Student: Which surface of the target, a HalOD1 output domain-containing protein from Halostella, does this antibody Fv cover?

Target: MNCLQSPNETADGDDLVVRIAERVAEADGVDPMALPPLAEVLDADLLERLLDSADTSVSVGFEYHGHTVVVCGEGEIQLK

Starting Fv: VH: EVQLVQSGAEVKKPGASVKVSCKASGYDIIGHFMYWVRQAPGQGLEWIGEILGSSGKTNFNEKFKSRATLTVDTSTSTAYLELSSLRSEDTAVYYCARDVDLDYWGQGTLVTVSS VL: DIQMTQSPSSLSASVGDRVTITCKASQNIDSYLAWFQQKPGKAPKGLIRSASTLQSGVPSRFSGSGSGTDFTLTISSLQPEDFATYYCQQDYNNVLTFGQGTKVEIK

Co-folded model of the target and the binder:
């Protein structure tokens, strides 16, 4: 799955965790607050890379609540 | 620099299995996919499947699903493709490639299946 | 499966020529299309991702366009190092398929 360039790409990464939870919650039809925090799902090194990826061209992939999540460069989120 | 270095060429008989390795360096394999693609002599490219380093979750081309196994050893940064019940039409160069964009490729591994 | 059909299967061209290769998907794939270059005995090399985004280090004479079902790779002024086989690739539905390839040869 190719990462798409998004007009909504942001340099601000502090909302990335929230945006991931919102995308997964929407896909599952649940409240984002019902999802486990990403820190409980990802190991510390992967979480750090994910948070750092929001400001870079680096892609990160992981499993979250039954979905394969790909965070493309500059924080674009895709569910695979 | 990112590099994918694959194991050497193999010669197999029909019915055997082969296991091709792909050692990654220059990045952390855990947060990335590894794709496997093959190319029969004089033919185009054919996707086999991929594995996510963080979870081991796989996705396969249906053609290979019953015969292909993908694994990742994160301690050695090495991905593996095992293909069983080999046939002569499995003769091909097998490539590993990184991520959904296939941005880095291994050098390829020739597998020859002949009686 | 989504079939990807490239045209032409081969072409002969001279250095300096403008070369156009097309790729047609059997159904809508949005912009989930990449282009690869492969030289004999070598692994493929990525040129274009997301239909039109140039990969790092790829010369600007390469460009991609299209969305939906019809896609084009253009080489604006063919160079000696561009004689190769070119493949399009889609992954719209988590199933990767490649076009059959287009061989660009010296005239």
């Amino acid at each position: 799955m190719n990462c798409l360039q998004s007009p909504n790409e942001t340099a601000d990464g502090d909302d990335l965790v929230v945006r991931i939870a919102e995308r997964v919650a929407e896909a599952d039809g649940v409240d984002p607050m019902a999802l486990p925090p990403l820190a409980e799902v990802l190991d510390a090194d992967l979480l750090e890379r994910l948070l750092d990826s929001a400001d870079t061209s680096v892609s990160v992939g992981f499993e979250y609540h039954g979905h394969t999540v790909v965070v493309c460069g500059e924080g674009e989120i895709q569910l695979k | 620099e990112v590099q994918l270095v694959q194991s050497g060429a193999e010669v197999k008989k029909p019915g055997a299995s082969v296991k091709v390795s792909c050692k990654a360096s220059g990045y952390d394999i855990i947060g990335h996919f590894m794709y496997w693609v093959r190319q029969a002599p004089g033919q185009g490219l054919e996707w086999i499947g991929e594995i996510l380093g963080s979870s081991g979750k796989t996705n396969f081309n249906e053609k290979f699903k019953s015969r292909a196994t993908l694994t990742v050893d994160t301690s050695t940064s090495t991905a593996y493709l095992e293909l069983s019940s080999l046939r002569s039409e499995d003769t091909a160069v097998y490539y590993c490639a990184r991520d959904v964009d296939l941005d880095y490729w291994g050098q390829g591994t020739l597998v020859t299946v002949s009686s | 499966d989504i079939q990807m059909t490239q045209s032409p299967s081969s072409l002969s061209a001279s250095v300096g020529d403008r070369v156009t290769i097309t790729c047609k998907a059997s159904q809508n794939i949005d912009s989930y299309l990449a282009w690869f270059q492969q030289k004999p005995g070598k692994a493929p090399k990525g040129l274009i991702r997301s239909a039109s985004t140039l990969q790092s280090g790829v010369p600007s004479r390469f460009s991609g366009s299209g969305s939906g079902t019809d896609f084009t790779l253009t080489i604006s002024s063919l160079q000696p190092e561009d004689f190769a086989t070119y493949y399009c690739q889609q992954d719209y539905n988590n199933v990767l398929t490649f076009g059959q390839g287009t061989k660009v040869e010296i005239k």

Tutor: It covers the N-terminal tail, several strands and the edge of a helix. Structures and effects on binding are all computed here, and none is measured. Numbering is sequential along each chain. Binder residues carry HC or LC, for heavy or light chain, and unlabelled residues are the target's.

Student: With the starting Fv as the template, what does HC Y35R do in CDR-H1?

Tutor: It is predicted to diminish binding. The tyrosine only grazes M1 and K80, whereas arginine puts a positive charge beside K80, which probably repels it. HC D101 also loses its hydrogen bond to the C3 backbone.

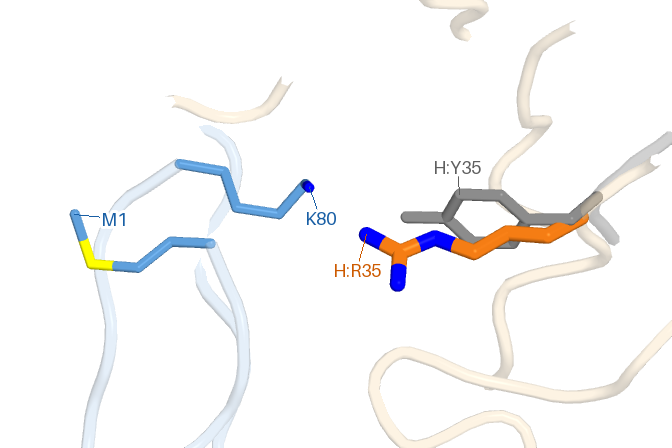
HC Y35R near M1 and K80, with the old side chain gray, the new one orange and target residues blue. Throughout, dashed lines are the polar contacts of just the one model drawn; some don't hold up in repeat predictions, and the text doesn't count them.

Student: And HC D103N, in CDR-H3?

Tutor: Predicted binding is essentially unchanged. Neither side chain makes a lasting contact with the target, so removing the charge seems to matter little in this setting. The template stays.

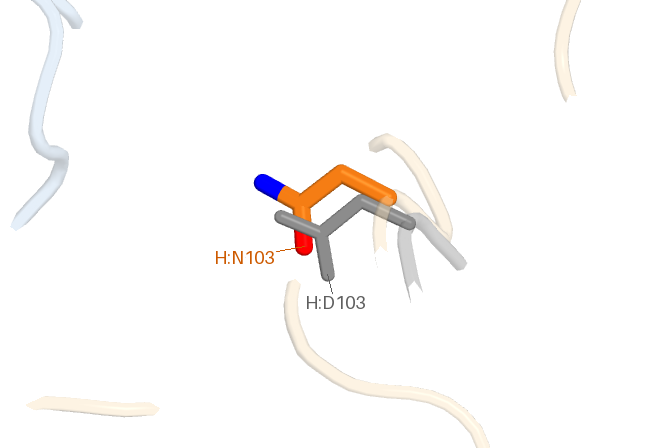
HC D103N, with no target residue close enough to draw.

Student: What about HC D28P + HC K57L + LC Y32H?

Tutor: The predicted effect is strongly negative. In the template, HC D28 forms a salt bridge with R49, HC K57 pairs with E63 and hydrogen-bonds to T68, and LC Y32 rests against M1, N2 and L4. Proline and leucine cannot form those salt bridges, but the mutant has no reliable modelled placement, and no single mutation can be blamed.

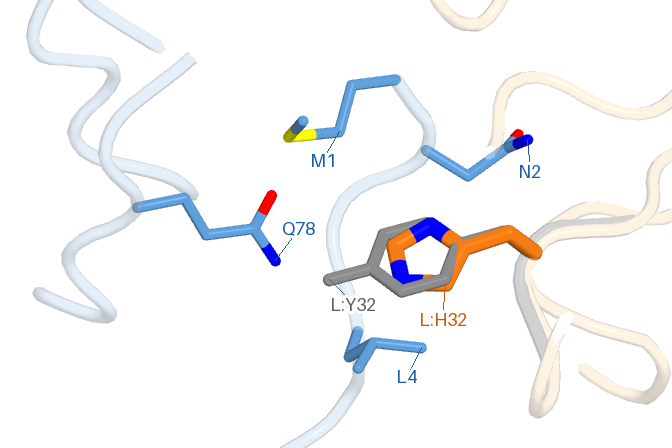
LC Y32H laid onto the template's pose, near M1, N2, L4 and Q78.

Student: How does LC S50G fare in CDR-L2?

Tutor: It is predicted to bind better and becomes the template. Serine hydrogen-bonds to the C3 backbone and touches L4, while glycine only brushes the tail. However, HC D101 now packs against C3, and HC V100 against V70. Removing the side chain may let the target settle closer to CDR-H3.

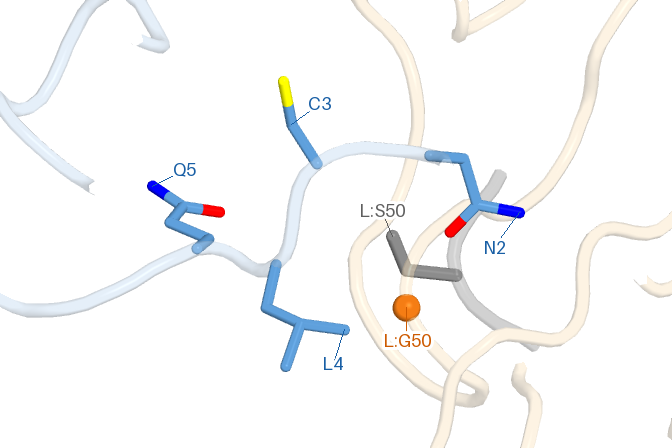
LC S50G beside N2, C3, L4 and Q5.

Student: What does HC D103N do on this template?

Tutor: The predicted effect is about neutral, so it is left out. Hydrogen bonds appear elsewhere, from HC H32 to the S59 backbone and from the LC G50 backbone to N2, but the mutated residue still has no stable partner.

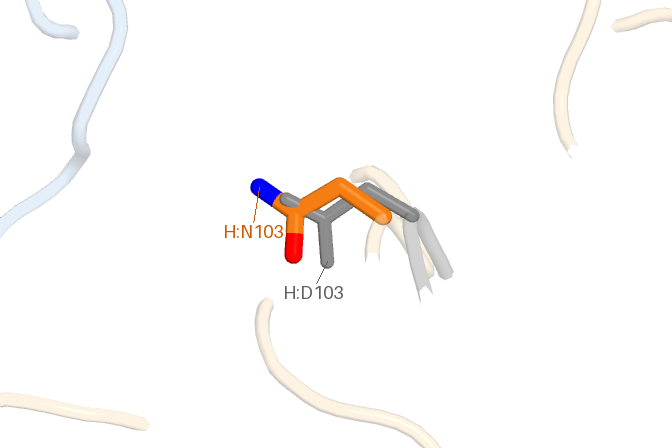
HC D103N, with no target residue within drawing range.

Student: And HC G31W + LC L33Q + LC Y92V?

Tutor: Together they are predicted to boost binding, and all three enter the template. In CDR-H1, tryptophan keeps glycine's backbone hydrogen bond to G61 and adds packing against L42, L46, L50 and F62. LC V92 in CDR-L3 sits against M1, which tyrosine hardly reached, and LC Q33 in CDR-L1 skims N2 as leucine did. LC Y32 gains a hydrogen bond to E76, while HC D28 loses its salt bridge to R49. Covering a hydrophobic patch with a large ring is a plausible explanation, though no mutant isolates it.

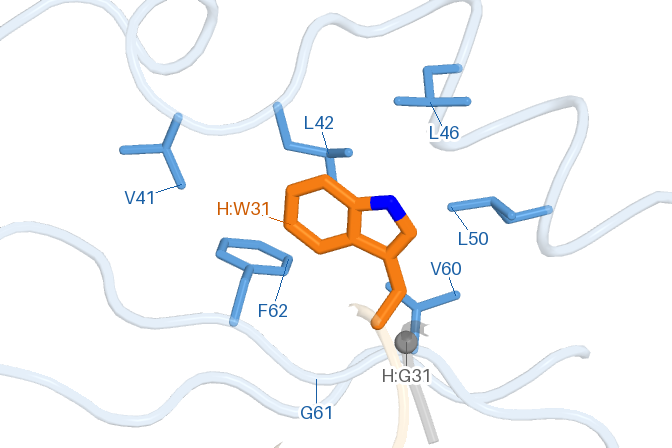
HC G31W among V41, L42, L46, L50, V60, G61 and F62.

Student: What happens with HC W31V + HC D101N + LC Y32D?

Tutor: Predicted binding is sharply reduced. Valine keeps the G61 bond and touches R49, L50 and V60, but does not reach L42, L46 or F62. HC N101 gives up aspartate's hold on N2 and C3, and LC D32 loses tyrosine's contacts with M1, L4 and E76. Any of these losses could contribute.

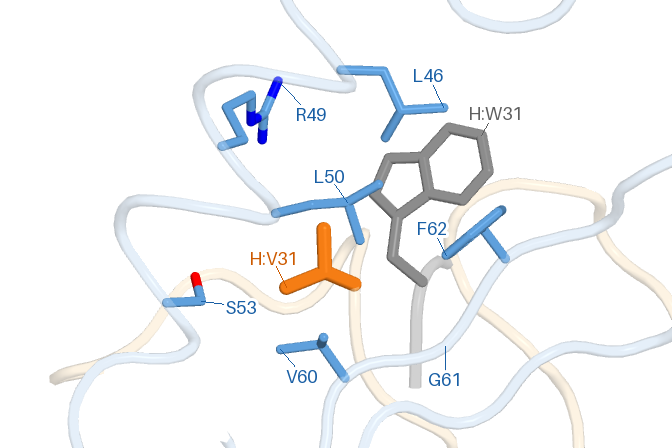
HC W31V near L46, R49, L50, S53, V60, G61 and F62.

Student: How about LC Y32W alone, in CDR-L1?

Tutor: That is expected to hurt. Tryptophan keeps M1 and L4 and adds N2 and Q78, but the hydrogen bond to E76 disappears, as do the contacts of HC D101 and LC G50 with N2. Tyrosine's size and hydroxyl seem to suit this spot better than a broader ring.

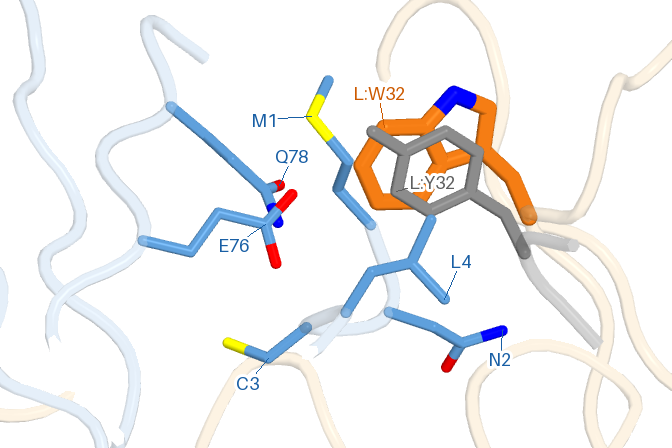
LC Y32W beside M1, N2, C3, L4, E76 and Q78.

Student: What is the prediction for HC L52N + HC Y104K + LC Q89T?

Tutor: This mutant is predicted to bind far worse. In the template, HC L52 in CDR-H2 lies against G61 and F62, HC Y104 hydrogen-bonds to D55, and LC Q89 just reaches N2. Making the leucine polar could weaken that packing, but the modelled arrangement is too uncertain to show new contacts.

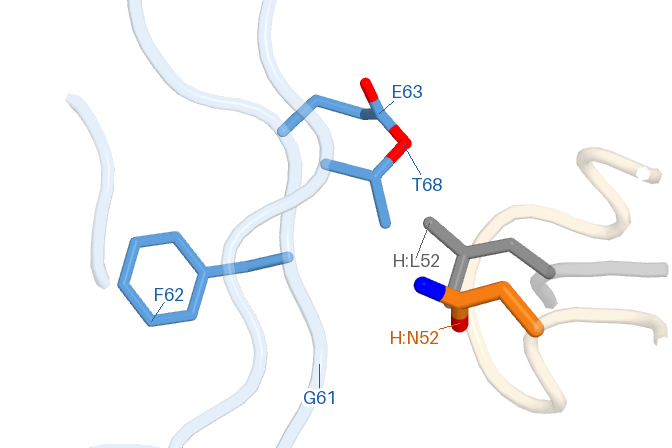
HC L52N near G61, F62, E63 and T68.

Student: And for HC L52S + HC K57R + LC T53R?

Tutor: The predicted effect is heavily negative, with no trustworthy arrangement of the complex. The mutations replace the same leucine, the lysine bonded to T68, and a CDR-L2 threonine resting on Q5. Both mutants that make HC L52 polar fare badly, which suggests it matters, but each carries other changes.

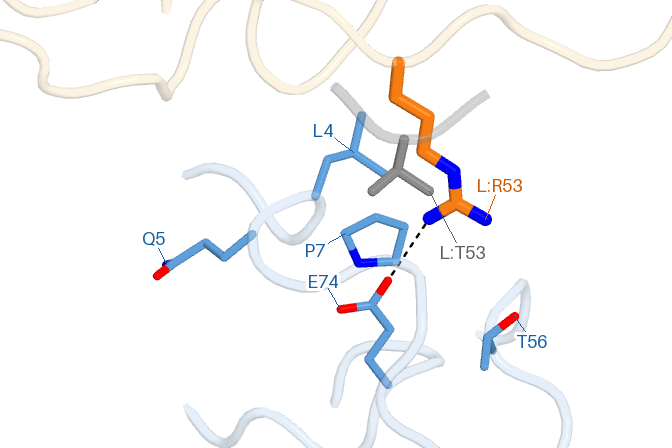
LC T53R near L4, Q5, P7, T56 and E74.

Student: What about LC S31N + LC R49I + LC G50A?

Tutor: They are predicted to diminish binding. LC N31 gains a backbone hydrogen bond to N2, while LC A50 loses the one glycine made. At the framework position, isoleucine cannot replace arginine's hydrogen bond to the C3 backbone or its salt bridge with E74. Those polar losses are a likely cost, though the mutations cannot be separated.

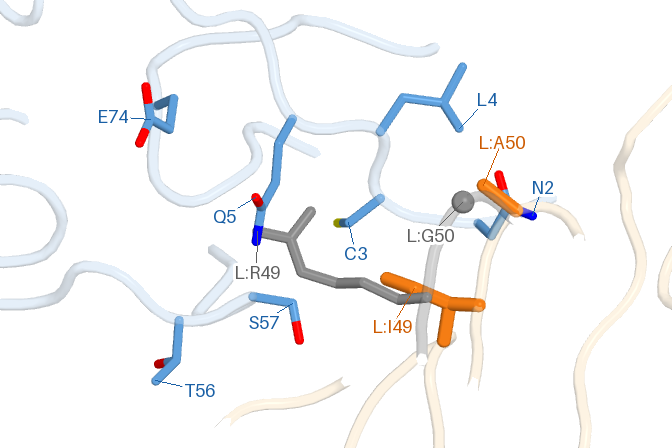
LC R49I and LC G50A near N2, C3, L4, Q5, T56, S57 and E74.

Student: How does HC D103N behave on the present template?

Tutor: Here predicted binding is improved, and the mutant becomes the template. The aspartate now hydrogen-bonds to S57 but lies near the negatively charged D55. Asparagine keeps that bond, adds another to the S57 backbone and removes the like charge. HC D99 also engages S59. The mutation probably matters now because this position meets the target, which it did not in the earlier templates.

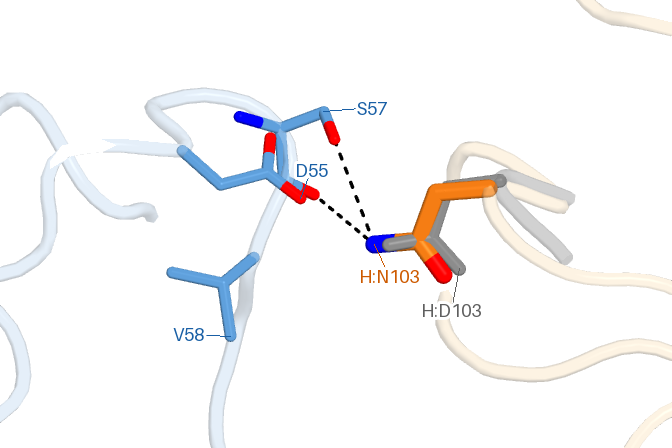
HC D103N beside D55, S57 and V58.

Student: What does LC A34Y do in CDR-L1?

Tutor: It is expected to hurt a great deal. Alanine hydrogen-bonds to N2 through its backbone. Tyrosine instead presses against N2 and bonds to the C3 backbone, but contacts vanish between HC D101 and N2, HC W31 and L42, and HC E50 and K80. The ring may crowd the tail and shift the whole target.

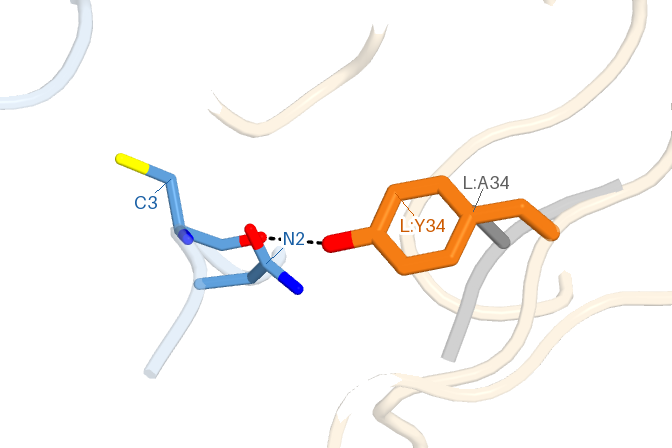
LC A34Y next to N2 and C3.

Student: And LC Q55H, in CDR-L2?

Tutor: Predicted binding is about the same, so the template is kept. Both side chains merely graze S57. LC R49 gains a hydrogen bond to the T56 backbone, while LC Q33 loses one to N2.

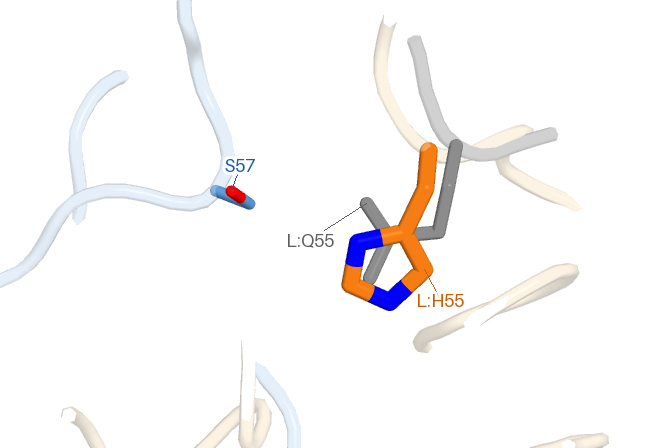
LC Q55H near S57.

Student: What about LC G50Q?

Tutor: It is predicted to bind worse. Glutamine bonds to the C3 backbone and packs against C3 and L4, where glycine makes only light contact. Yet packing is lost between HC D101 and C3, LC Y32 and M1, and HC F33 and V70. As with serine, a side chain here seems to gain local contacts at the expense of the wider fit.

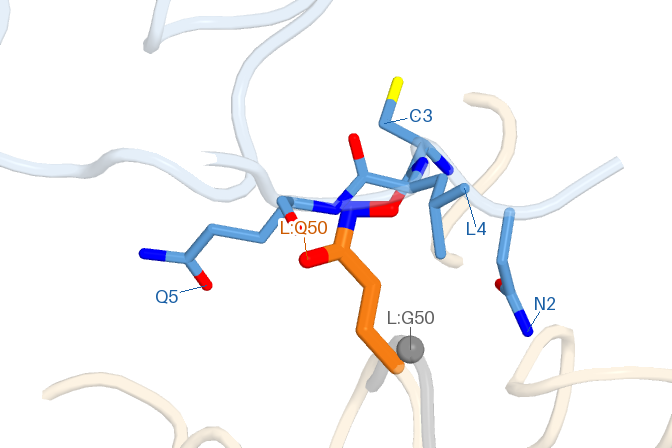
LC G50Q beside N2, C3, L4 and Q5.

Student: Which design comes out best overall?

Tutor: The one with HC G31W + HC D103N + LC L33Q + LC S50G + LC Y92V. It is predicted to bind far better than the starting Fv, with a confidently modelled interface.

Final Fv: VH: EVQLVQSGAEVKKPGASVKVSCKASGYDIIWHFMYWVRQAPGQGLEWIGEILGSSGKTNFNEKFKSRATLTVDTSTSTAYLELSSLRSEDTAVYYCARDVDLNYWGQGTLVTVSS VL: DIQMTQSPSSLSASVGDRVTITCKASQNIDSYQAWFQQKPGKAPKGLIRGASTLQSGVPSRFSGSGSGTDFTLTISSLQPEDFATYYCQQDVNNVLTFGQGTKVEIK

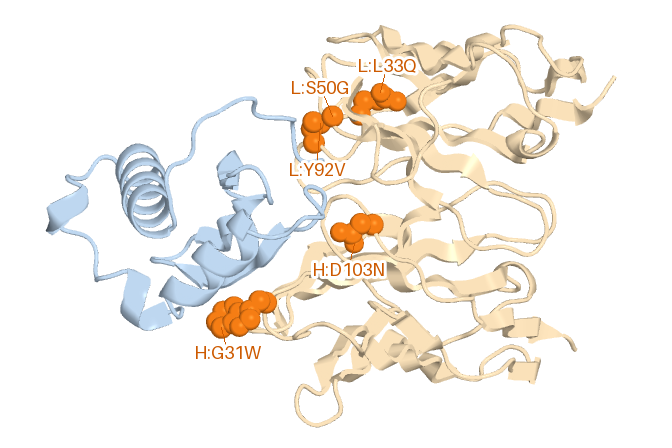
The final complex, with the target pale blue, the binder pale orange and side chains that differ from the start as orange spheres.

Student: So what does this target want from a binder?

Tutor: The predictions favor room and polar partners for its tail. That means glycine at LC 50 and alanine at LC 34, with HC D101, LC R49 and LC D91 hydrogen-bonding to N2 or C3. Tyrosine at LC 32 both covers M1 and L4 and bonds to E76.

On the helix and strands, they favor hydrophobic packing: HC W31 against L42, L46, V60 and F62, HC L52 against G61 and F62, and HC F33 against T68 and V70. Support for these comes from contacts and combined mutants only. K80 pairs with acidic HC E50 and neutral HC Y35, and neutral HC N103 suits S57 once the two meet.

They disfavor like charges beside K80 or D55 and added bulk around the tail, even when a larger side chain makes more contacts of its own.